# Fitting a minibinder to a Rad50/SbcC-type AAA domain

How can a small protein cover an oily surface bordered by charges while also satisfying the backbone of an exposed strand? That is the problem posed by this site on a Rad50/SbcC-type AAA domain-containing protein from Bacillota. The structures and binding effects here are computed rather than measured, and may be mistaken.

Target sequence: MKRMTRLLLIHWHYFVHEVIELNKVNFLTGKNASGKSTVMDALQLLLLADTSGSFFNKAASGRGNRTLSGYLRGELGDDEDFGFKYLRNGRFTSYIALEFFDEEKGKYFTAGCCFDTYSENDLQKLFFRFDGAMPSNEFVINRKPMDIAILRAYIKEHYSIGSSYTTDVNRDFRQDLYGKLGAYVIASVSY

Starting binder, 64 residues: MIKTNVIYDDGKLYVLLINLETGEVLFGVFKGEEDDIEEVREIASEHPDSVEEALKALDERFPR

Here is the predicted structure of the unmutated complex.
Amino acid sequence: MKRMTRLLLIHWHYFVHEVIELNKVNFLTGKNASGKSTVMDALQLLLLADTSGSFFNKAASGRGNRTLSGYLRGELGDDEDFGFKYLRNGRFTSYIALEFFDEEKGKYFTAGCCFDTYSENDLQKLFFRFDGAMPSNEFVINRKPMDIAILRAYIKEHYSIGSSYTTDVNRDFRQDLYGKLGAYVIASVSY
Amino acid sequence: MIKTNVIYDDGKLYVLLINLETGEVLFGVFKGEEDDIEEVREIASEHPDSVEEALKALDERFPR
């Protein structure tokens, strides 16, 4: 059995940098209960390898359907704008990362997606998995999230070919993650 | 109340079960066809209080 232990969100909607412990049940150490759908949408994106937004929650505070770009840039409502539409403009890097514990092997592995947003409608992504716990630096070097290029180099330096995987193709990541997870994964996310 | 998200790809059903009240999440992959997606949702809905029981019911219905 594999268990989700920690979720990292960097630059995802209102989350600037948050680690949510997904231990057996008890507590979220997150910002507030209104973030439930935002956290669930990150989990759905990663676990299903679906960046289309088809599973995103429609009942969020924004209007209409949530989009990936809206989550990455931090879309704001019209009535509460600071004179612009998004919390994040220009170039930035975002992360969704899940740490897993394999209870049968007694070992951690981490899977996630790194997004580089360059400008309006200019976005790249990299899915990744490596056979280790979430890094102690939480993907941040020199006070900035590692962008895709730095992340690739980091993984190659710290993990052998057989102990990691990266791809920008959603289907390939889903297949790799399934091969690692097997049939069942259990976690609890409480608000 | 369980939210059920299913993707079909190449003879496999990728199923994510979320208990919206407890936040418990289970993920399962089964052999199946695209036409089985609605049956997956129906089976999961018969177990609205337990993602584990829903997943067991799916495991009994669909081979891996």
């Amino acid at each position: 059995m594999k268990r989700m232990t920690r979720l990292l969100l960097i630059h995802w909607h209102y989350f600037v940098h948050e680690v949510i412990e997904l231990n057996k049940v008890n507590f979220l150490t997150g910002k507030n209960a209104s973030g439930k759908s935002t956290v669930m949408d990150a989990l759905q994106l990663l676990l299903l390898a679906d960046t289309s937004g088809s599973f995103f929650n429609k009942a969020a505070s924004g209007r209409g359907n949530r989009t990936l770009s809206g989550y990455l840039r931090g879309e704001l409502g019209d009535d509460e704008d600071f004179g612009f539409k998004y919390l994040r403009n220009g170039r930035f890097t975002s992360y969704i990362a899940l740490e897993f514990f394999d209870e049968e092997k007694g070992k951690y592995f981490t899977a996630g997606c790194c997004f580089d947003t360059y400008s309006e409608n200019d976005l790249q992504k990299l899915f990744f998995r490596f056979d280790g716990a979430m890094p102690s630096n939480e993907f941040v070097i020199n006070r900035k999230p590692m962008d895709i290029a730095i992340l690739r180099a980091y993984i190659k330096e710290h993990y052998s070919i057989g102990s990691s995987y990266t791809t920008d193709v959603n289907r390939d990541f889903r297949q790799d993650l399934y091969g690692k997870l097997g049939a069942y994964v259990i976690a609890s996310v409480s608000y | 109340m369980i939210k059920t998200n299913v993707i079909y790809d190449d003879g496999k059903l990728y199923v994510l079960l979320i208990n919206l009240e407890t936040g418990e999440v289970l993920f399962g992959v089964f052999k199946g066809e695209e036409d089985d997606i609605e049956e997956v949702r129906e089976i999961a809905s018969e177990h609205p209080d337990s993602v584990e029981e829903a997943l067991k019911a799916l495991d009994e219905r669909f081979p891996r």

The binder's first two strands face the target's M40, Q44, L47, L48 and F55, with the target's R171, R174 and Y178 alongside. Its third strand pairs with the target's backbone from V185 to V189, and its second helix meets the target's Y184.

Every substitution is in the binder. Each variant is built on and compared with the reference, the best design so far.

## 1. Y14->F + E21->I

Y14 rests on the target's R174 and Y178, and E21 grazes its K36. Does this pair make the binder stick better?

No, predicted binding stays roughly where it was. F14 keeps both contacts, suggesting that the hydroxyl is dispensable. I21 forms a backbone hydrogen bond to the target's K36, while the binder's D10 loses its salt bridge to the target's R171.

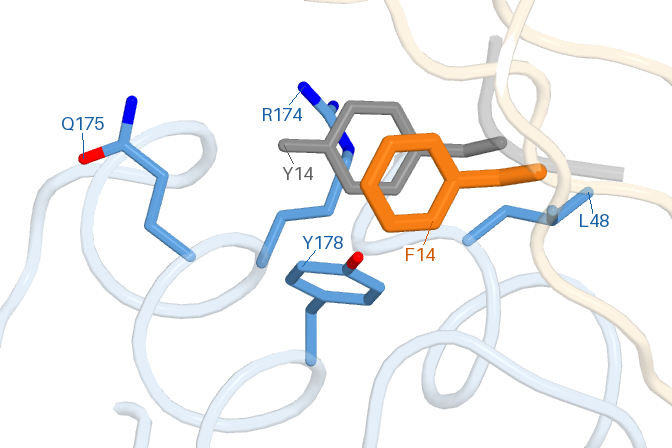
Y14->F beside the target's R174 and Y178, with the old side chain gray, the new one orange and target residues blue. The close-ups each come from a single predicted structure, whose polar contacts are dashed; the description keeps to bonds found in a majority of the models.

## 2. K3->S + I7->K

K3 hydrogen-bonds to the target's Q44 and F55 backbone, and I7 lies against its L48, D50 and F55. Should these substitutions go into affinity maturation?

They are optional, as modelled binding seems unaffected. S3 only brushes the target's M40. K7 forms a salt bridge with the target's D50 but sits near its positive R174, so gains and costs may cancel.

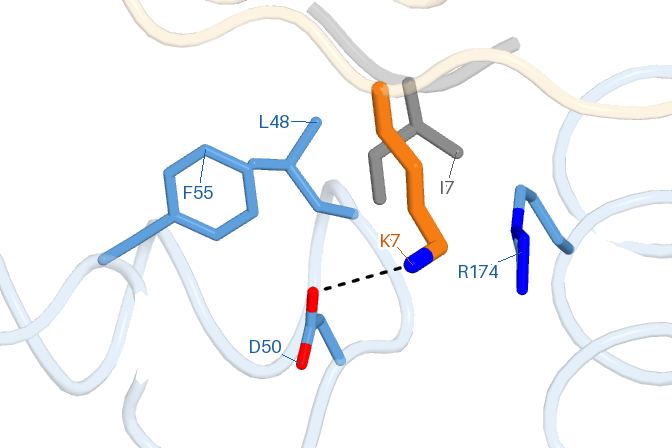
I7->K among the target's L48, D50, F55 and R174.

## 3. N5->T + L20->W

N5 hydrogen-bonds to the target's Q44 and touches its F55, while L20's backbone bonds to its K36. Is binding lost?

No, it is predicted to be preserved. T5 keeps those contacts and adds the target's L48, and W20 spreads over its K36, S37, M40 and N57. Covering more surface evidently need not help.

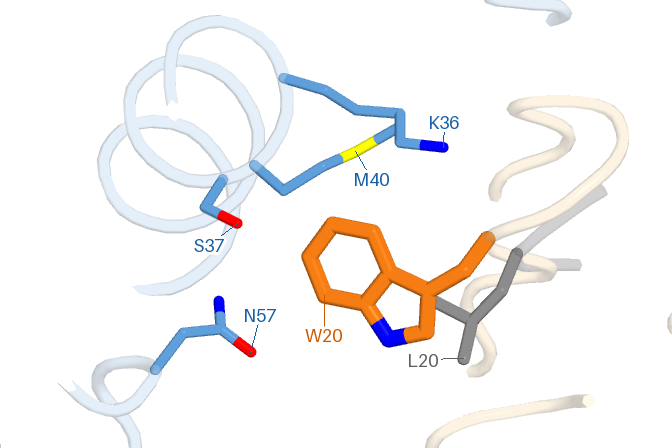
L20->W with the target's K36, S37, M40 and N57.

## 4. Y14->H + G23->V

Y14 lies on the target's R174 and Y178, and G23 pairs with its V189 backbone. How does engagement change?

Computed engagement is essentially unchanged. H14 keeps only the target's R174, and the binder's D10 again loses its salt bridge. V23 gives up the backbone bond but reaches the target's L28, K36 and M40, which may compensate.

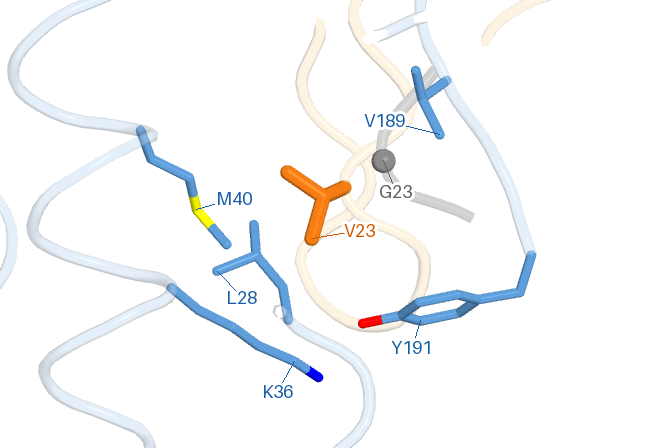
G23->V near the target's L28, K36, M40 and V189.

## 5. N5->D + L20->T + G28->A

N5 meets the target's Q44 and F55, L20 bonds to its K36, and G28 skims its A183. Does the binder hold on better?

Yes, predicted binding improves, and this becomes the reference. D5 sits against the target's L48 and F55, T20 meets its M40, and both old hydrogen bonds disappear. A28 still makes little contact, though alanine may steady the strand better than flexible glycine. No single substitution can take the credit.

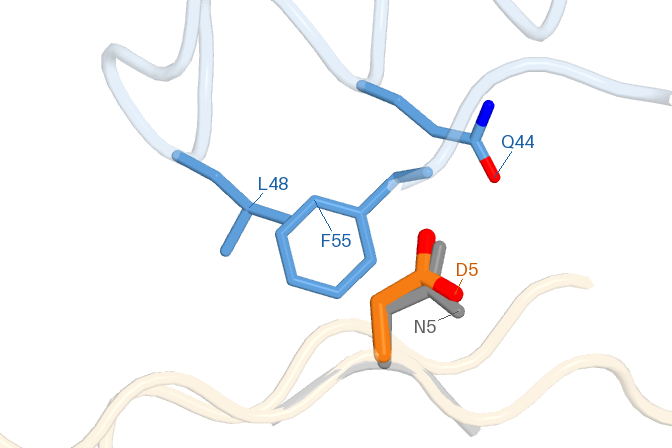
N5->D beside the target's Q44, L48 and F55.

## 6. I7->V + F27->A

I7 now touches the target's L48, D50, F55 and R174, and F27 leans on its L181. Does this pair belong in affinity maturation?

Yes, it is predicted to boost binding, and the reference takes both. V7 keeps every partner except D50. A27 meets the target's Y178 and bonds to its V185 backbone. Smaller side chains may let the sheet settle more comfortably, though their effects are not separated.

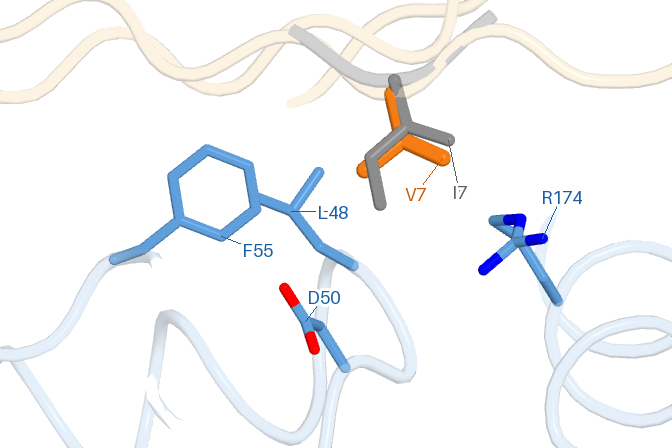
I7->V with the target's L48, D50, F55 and R174.

## 7. L16->A + L26->M

L16 nestles against the target's Q44, L47 and L48, and L26 against its I186. Does this cost binding?

Yes, predicted binding declines. A16 reaches only L48, and M26 finds no stable partner. A new salt bridge between the binder's K3 and the target's D41 apparently cannot repay the lost nonpolar contact.

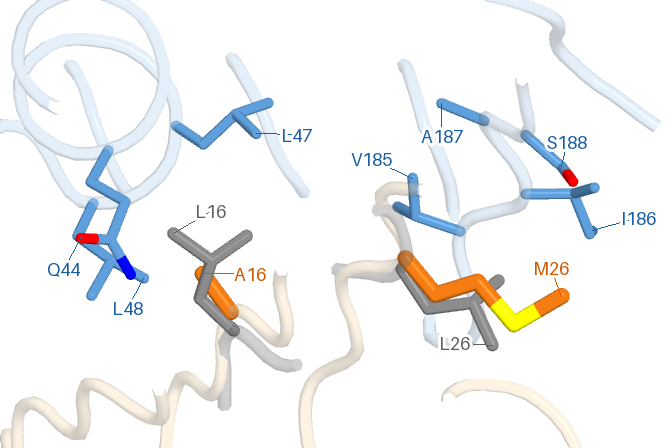
L16->A + L26->M with the target's Q44, L47, L48 and I186.

## 8. L16->A + V29->A + E60->K

L16 covers the target's Q44, L47 and L48, V29 touches its Y178 and bonds to its A183 backbone, and E60 has no lasting contact. What happens to engagement?

It weakens in the model. A16 again keeps only L48, A29 retains Y178 without the backbone bond, and K60 stays clear. Shortening L16 is common to this decline and the previous one, making it the likeliest cause.

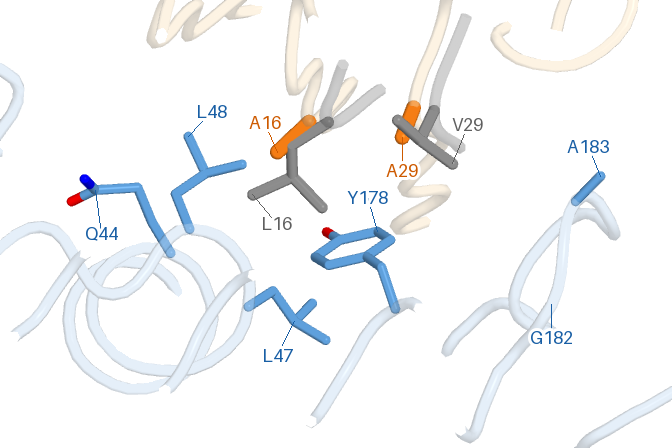
L16->A + V29->A with the target's Q44, L47, L48, Y178 and A183.

## 9. D5->E + Y14->E + E21->L

D5 touches the target's F55, Y14 rests on its R174 and Y178, and E21 has no regular partner. Does the binder stick better?

No, predicted binding is far worse, with no reliable bound structure to inspect. Removing the ring at 14 or extending the acid at 5 toward a nonpolar surface could each be responsible.

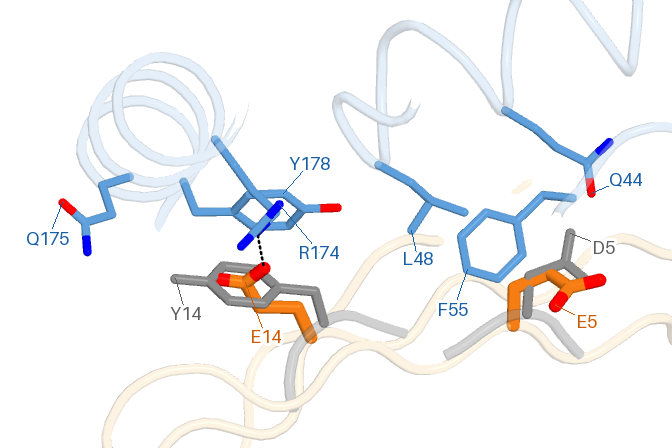
Y14->E + D5->E with the target's L48, F55, R174 and Y178.

## 10. V6->L + I18->V + V29->A

V6 grazes the target's F55, I18 lies on its M40 and Q44, and V29 meets its Y178 and A183. Are these worth taking into maturation?

No, they seem to undermine predicted binding severely, and the binder's placement becomes uncertain. Trimming I18 may loosen the interface, or L6 may disturb the fold, but there are no dependable contacts to check.

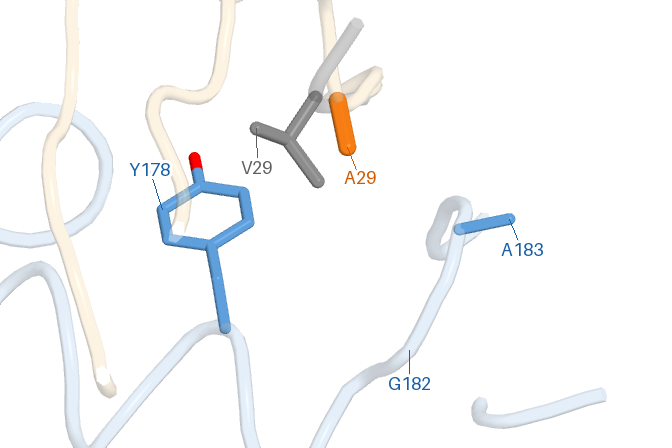
V29->A laid onto the earlier design's pose, near the target's Y178, G182 and A183.

## 11. L26->M + V29->A

L26 rests on the target's I186, while V29 touches its Y178 and bonds to its A183. Is binding lost?

No, a gain is predicted, and this becomes the reference. M26 holds I186 and A29 holds Y178, without the backbone bond. These contacts do not explain the gain. Both substitutions appear earlier in weaker variants, which suggests their companions cause those declines.

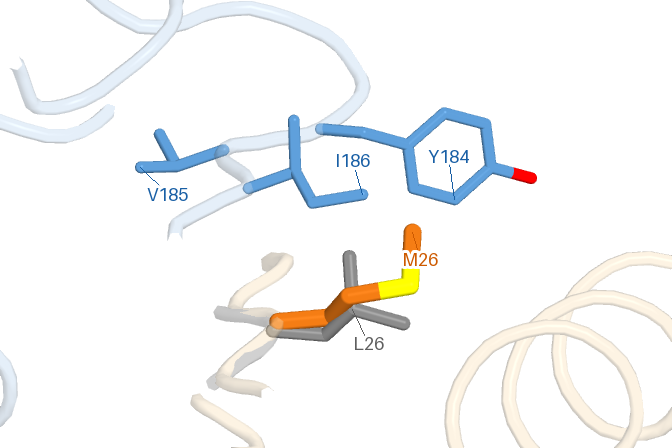
L26->M beside the target's Y184, V185 and I186.

## 12. V7->M + G23->I + A27->V

V7 touches the target's L48, F55 and R174, G23 pairs with its V189, and A27 meets its Y178 and V185. How is engagement affected?

It is expected to weaken. M7 trades the target's L48 for D50, I23 meets its L28, K36 and M40, and V27 adds its L47. Both backbone bonds vanish, so the combined bulk may disrupt strand pairing. Variant 4 tolerates losing the bond at 23, so that loss alone is an unlikely explanation.

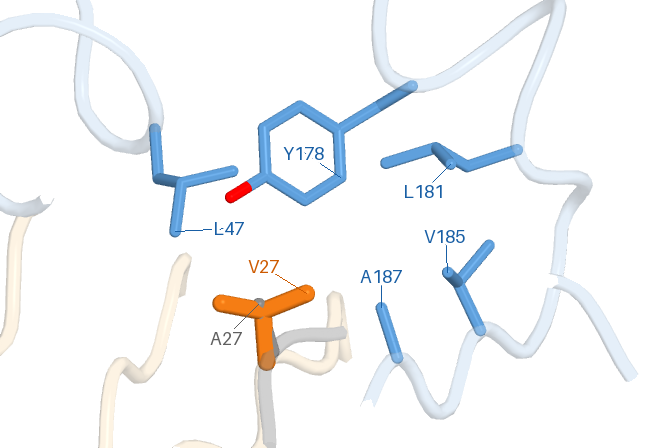
A27->V among the target's L47, Y178, L181 and V185.

## 13. E24->D + A27->K

E24 brushes the target's A187 and S188, and A27 sits against its Y178 and V185. Does the binder grip better?

No, predicted binding is much worse, and no trustworthy complex emerges. Position 27 faces nonpolar residues, so burying lysine's charge is a plausible cause, although D24 may contribute.

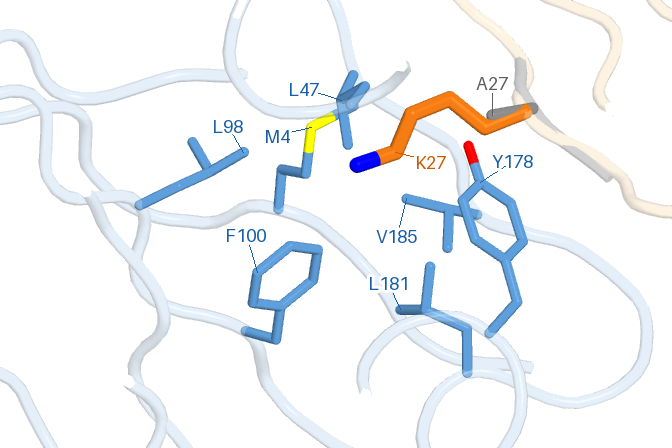
A27->K laid onto the earlier design's pose, among the target's L47, Y178, L181 and V185.

## 14. K3->V + Y14->F + L55->K

K3 bonds to the target's Q44 and F55, Y14 lies on its R174 and Y178, and the binder's L55 rests on its Y184. Should this set go into maturation?

No, it seems to reduce computed binding. V3 swaps its hydrogen bonds for contact with the target's M40, K58 and A59. F14 and K55 keep their partners, but the binder's G23 loses its backbone bond. Since F14 and S3 are tolerated earlier, suspicion falls on the charge at 55 or on valine specifically at 3.

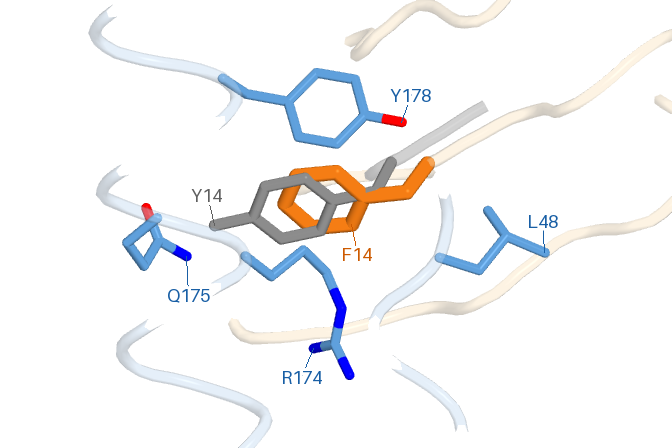
Y14->F near the target's L48, R174, Q175 and Y178.

## 15. D5->E + V7->Y + L55->E

D5 and V7 share the target's L48 and F55, V7 also reaches its R174, and the binder's L55 meets its Y184. Does binding suffer?

Yes, it is predicted to fall sharply. E5 and Y7 both lose the target's L48. E55 leaves the target's Y184, and the binder's D59 and G23 lose their hydrogen bonds. The interface seems to loosen in several places, and E5 now features in two large declines.

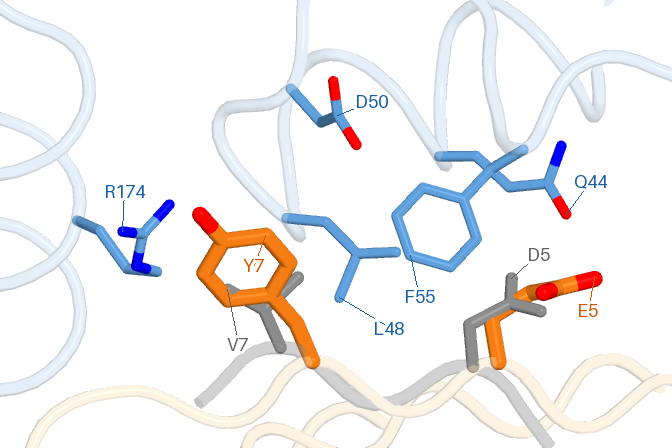
V7->Y + D5->E with the target's L48, D50, F55 and R174.

## 16. T20->F + E24->Q

T20 touches the target's M40, and E24 skims its A187 and S188. How does engagement respond?

Modelled engagement stays about level, so the reference stands. F20 adds the target's K36 and N57, while Q24 remains peripheral. As with tryptophan, a ring at 20 seems to be accommodated without reward.

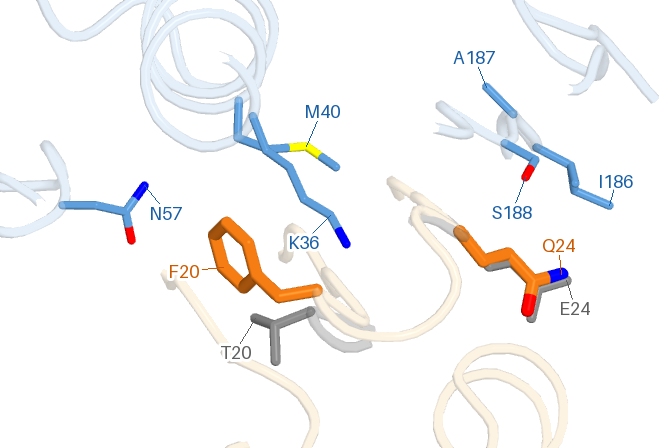
T20->F + E24->Q with the target's K36, M40, N57, A187 and S188.

## What this target wants

The best design is variant 11, predicted to bind far better than the start, with a confidently modelled interface. It carries N5->D + I7->V + L20->T + L26->M + F27->A + G28->A + V29->A.

Final binder: MIKTDVVYDDGKLYVLLINTETGEVMAAAFKGEEDDIEEVREIASEHPDSVEEALKALDERFPR

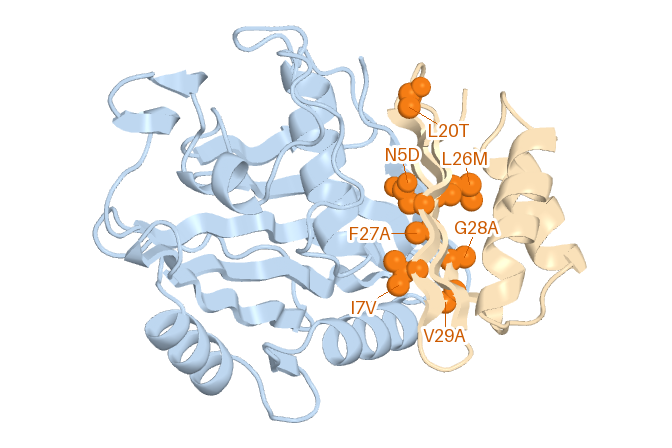
The final complex, with the target pale blue, the binder pale orange and side chains that differ from the start as orange spheres.

The predictions favor a binder whose G23, V25 and A27 pair with the target's V189, A187 and V185 backbone, with methionine at 26 against the target's I186 and alanines at 27 to 29. They favor keeping L16 and I18 over the target's M40-to-L48 helix, with compact residues at 5 and 7 against its L48 and F55. At the margins, they favor a ring at 14 near the target's R174, the binder's D9 salt-bridged to that arginine, and the binder's L55 and D59 on the target's Y184.

Extra bulk at 20 brings no predicted benefit. The evidence against shortening L16 is the clearest. The predictions also disfavor glutamate at 5 or 14, methionine or tyrosine at 7, and charge at 27 or 55, though each is seen only alongside other substitutions.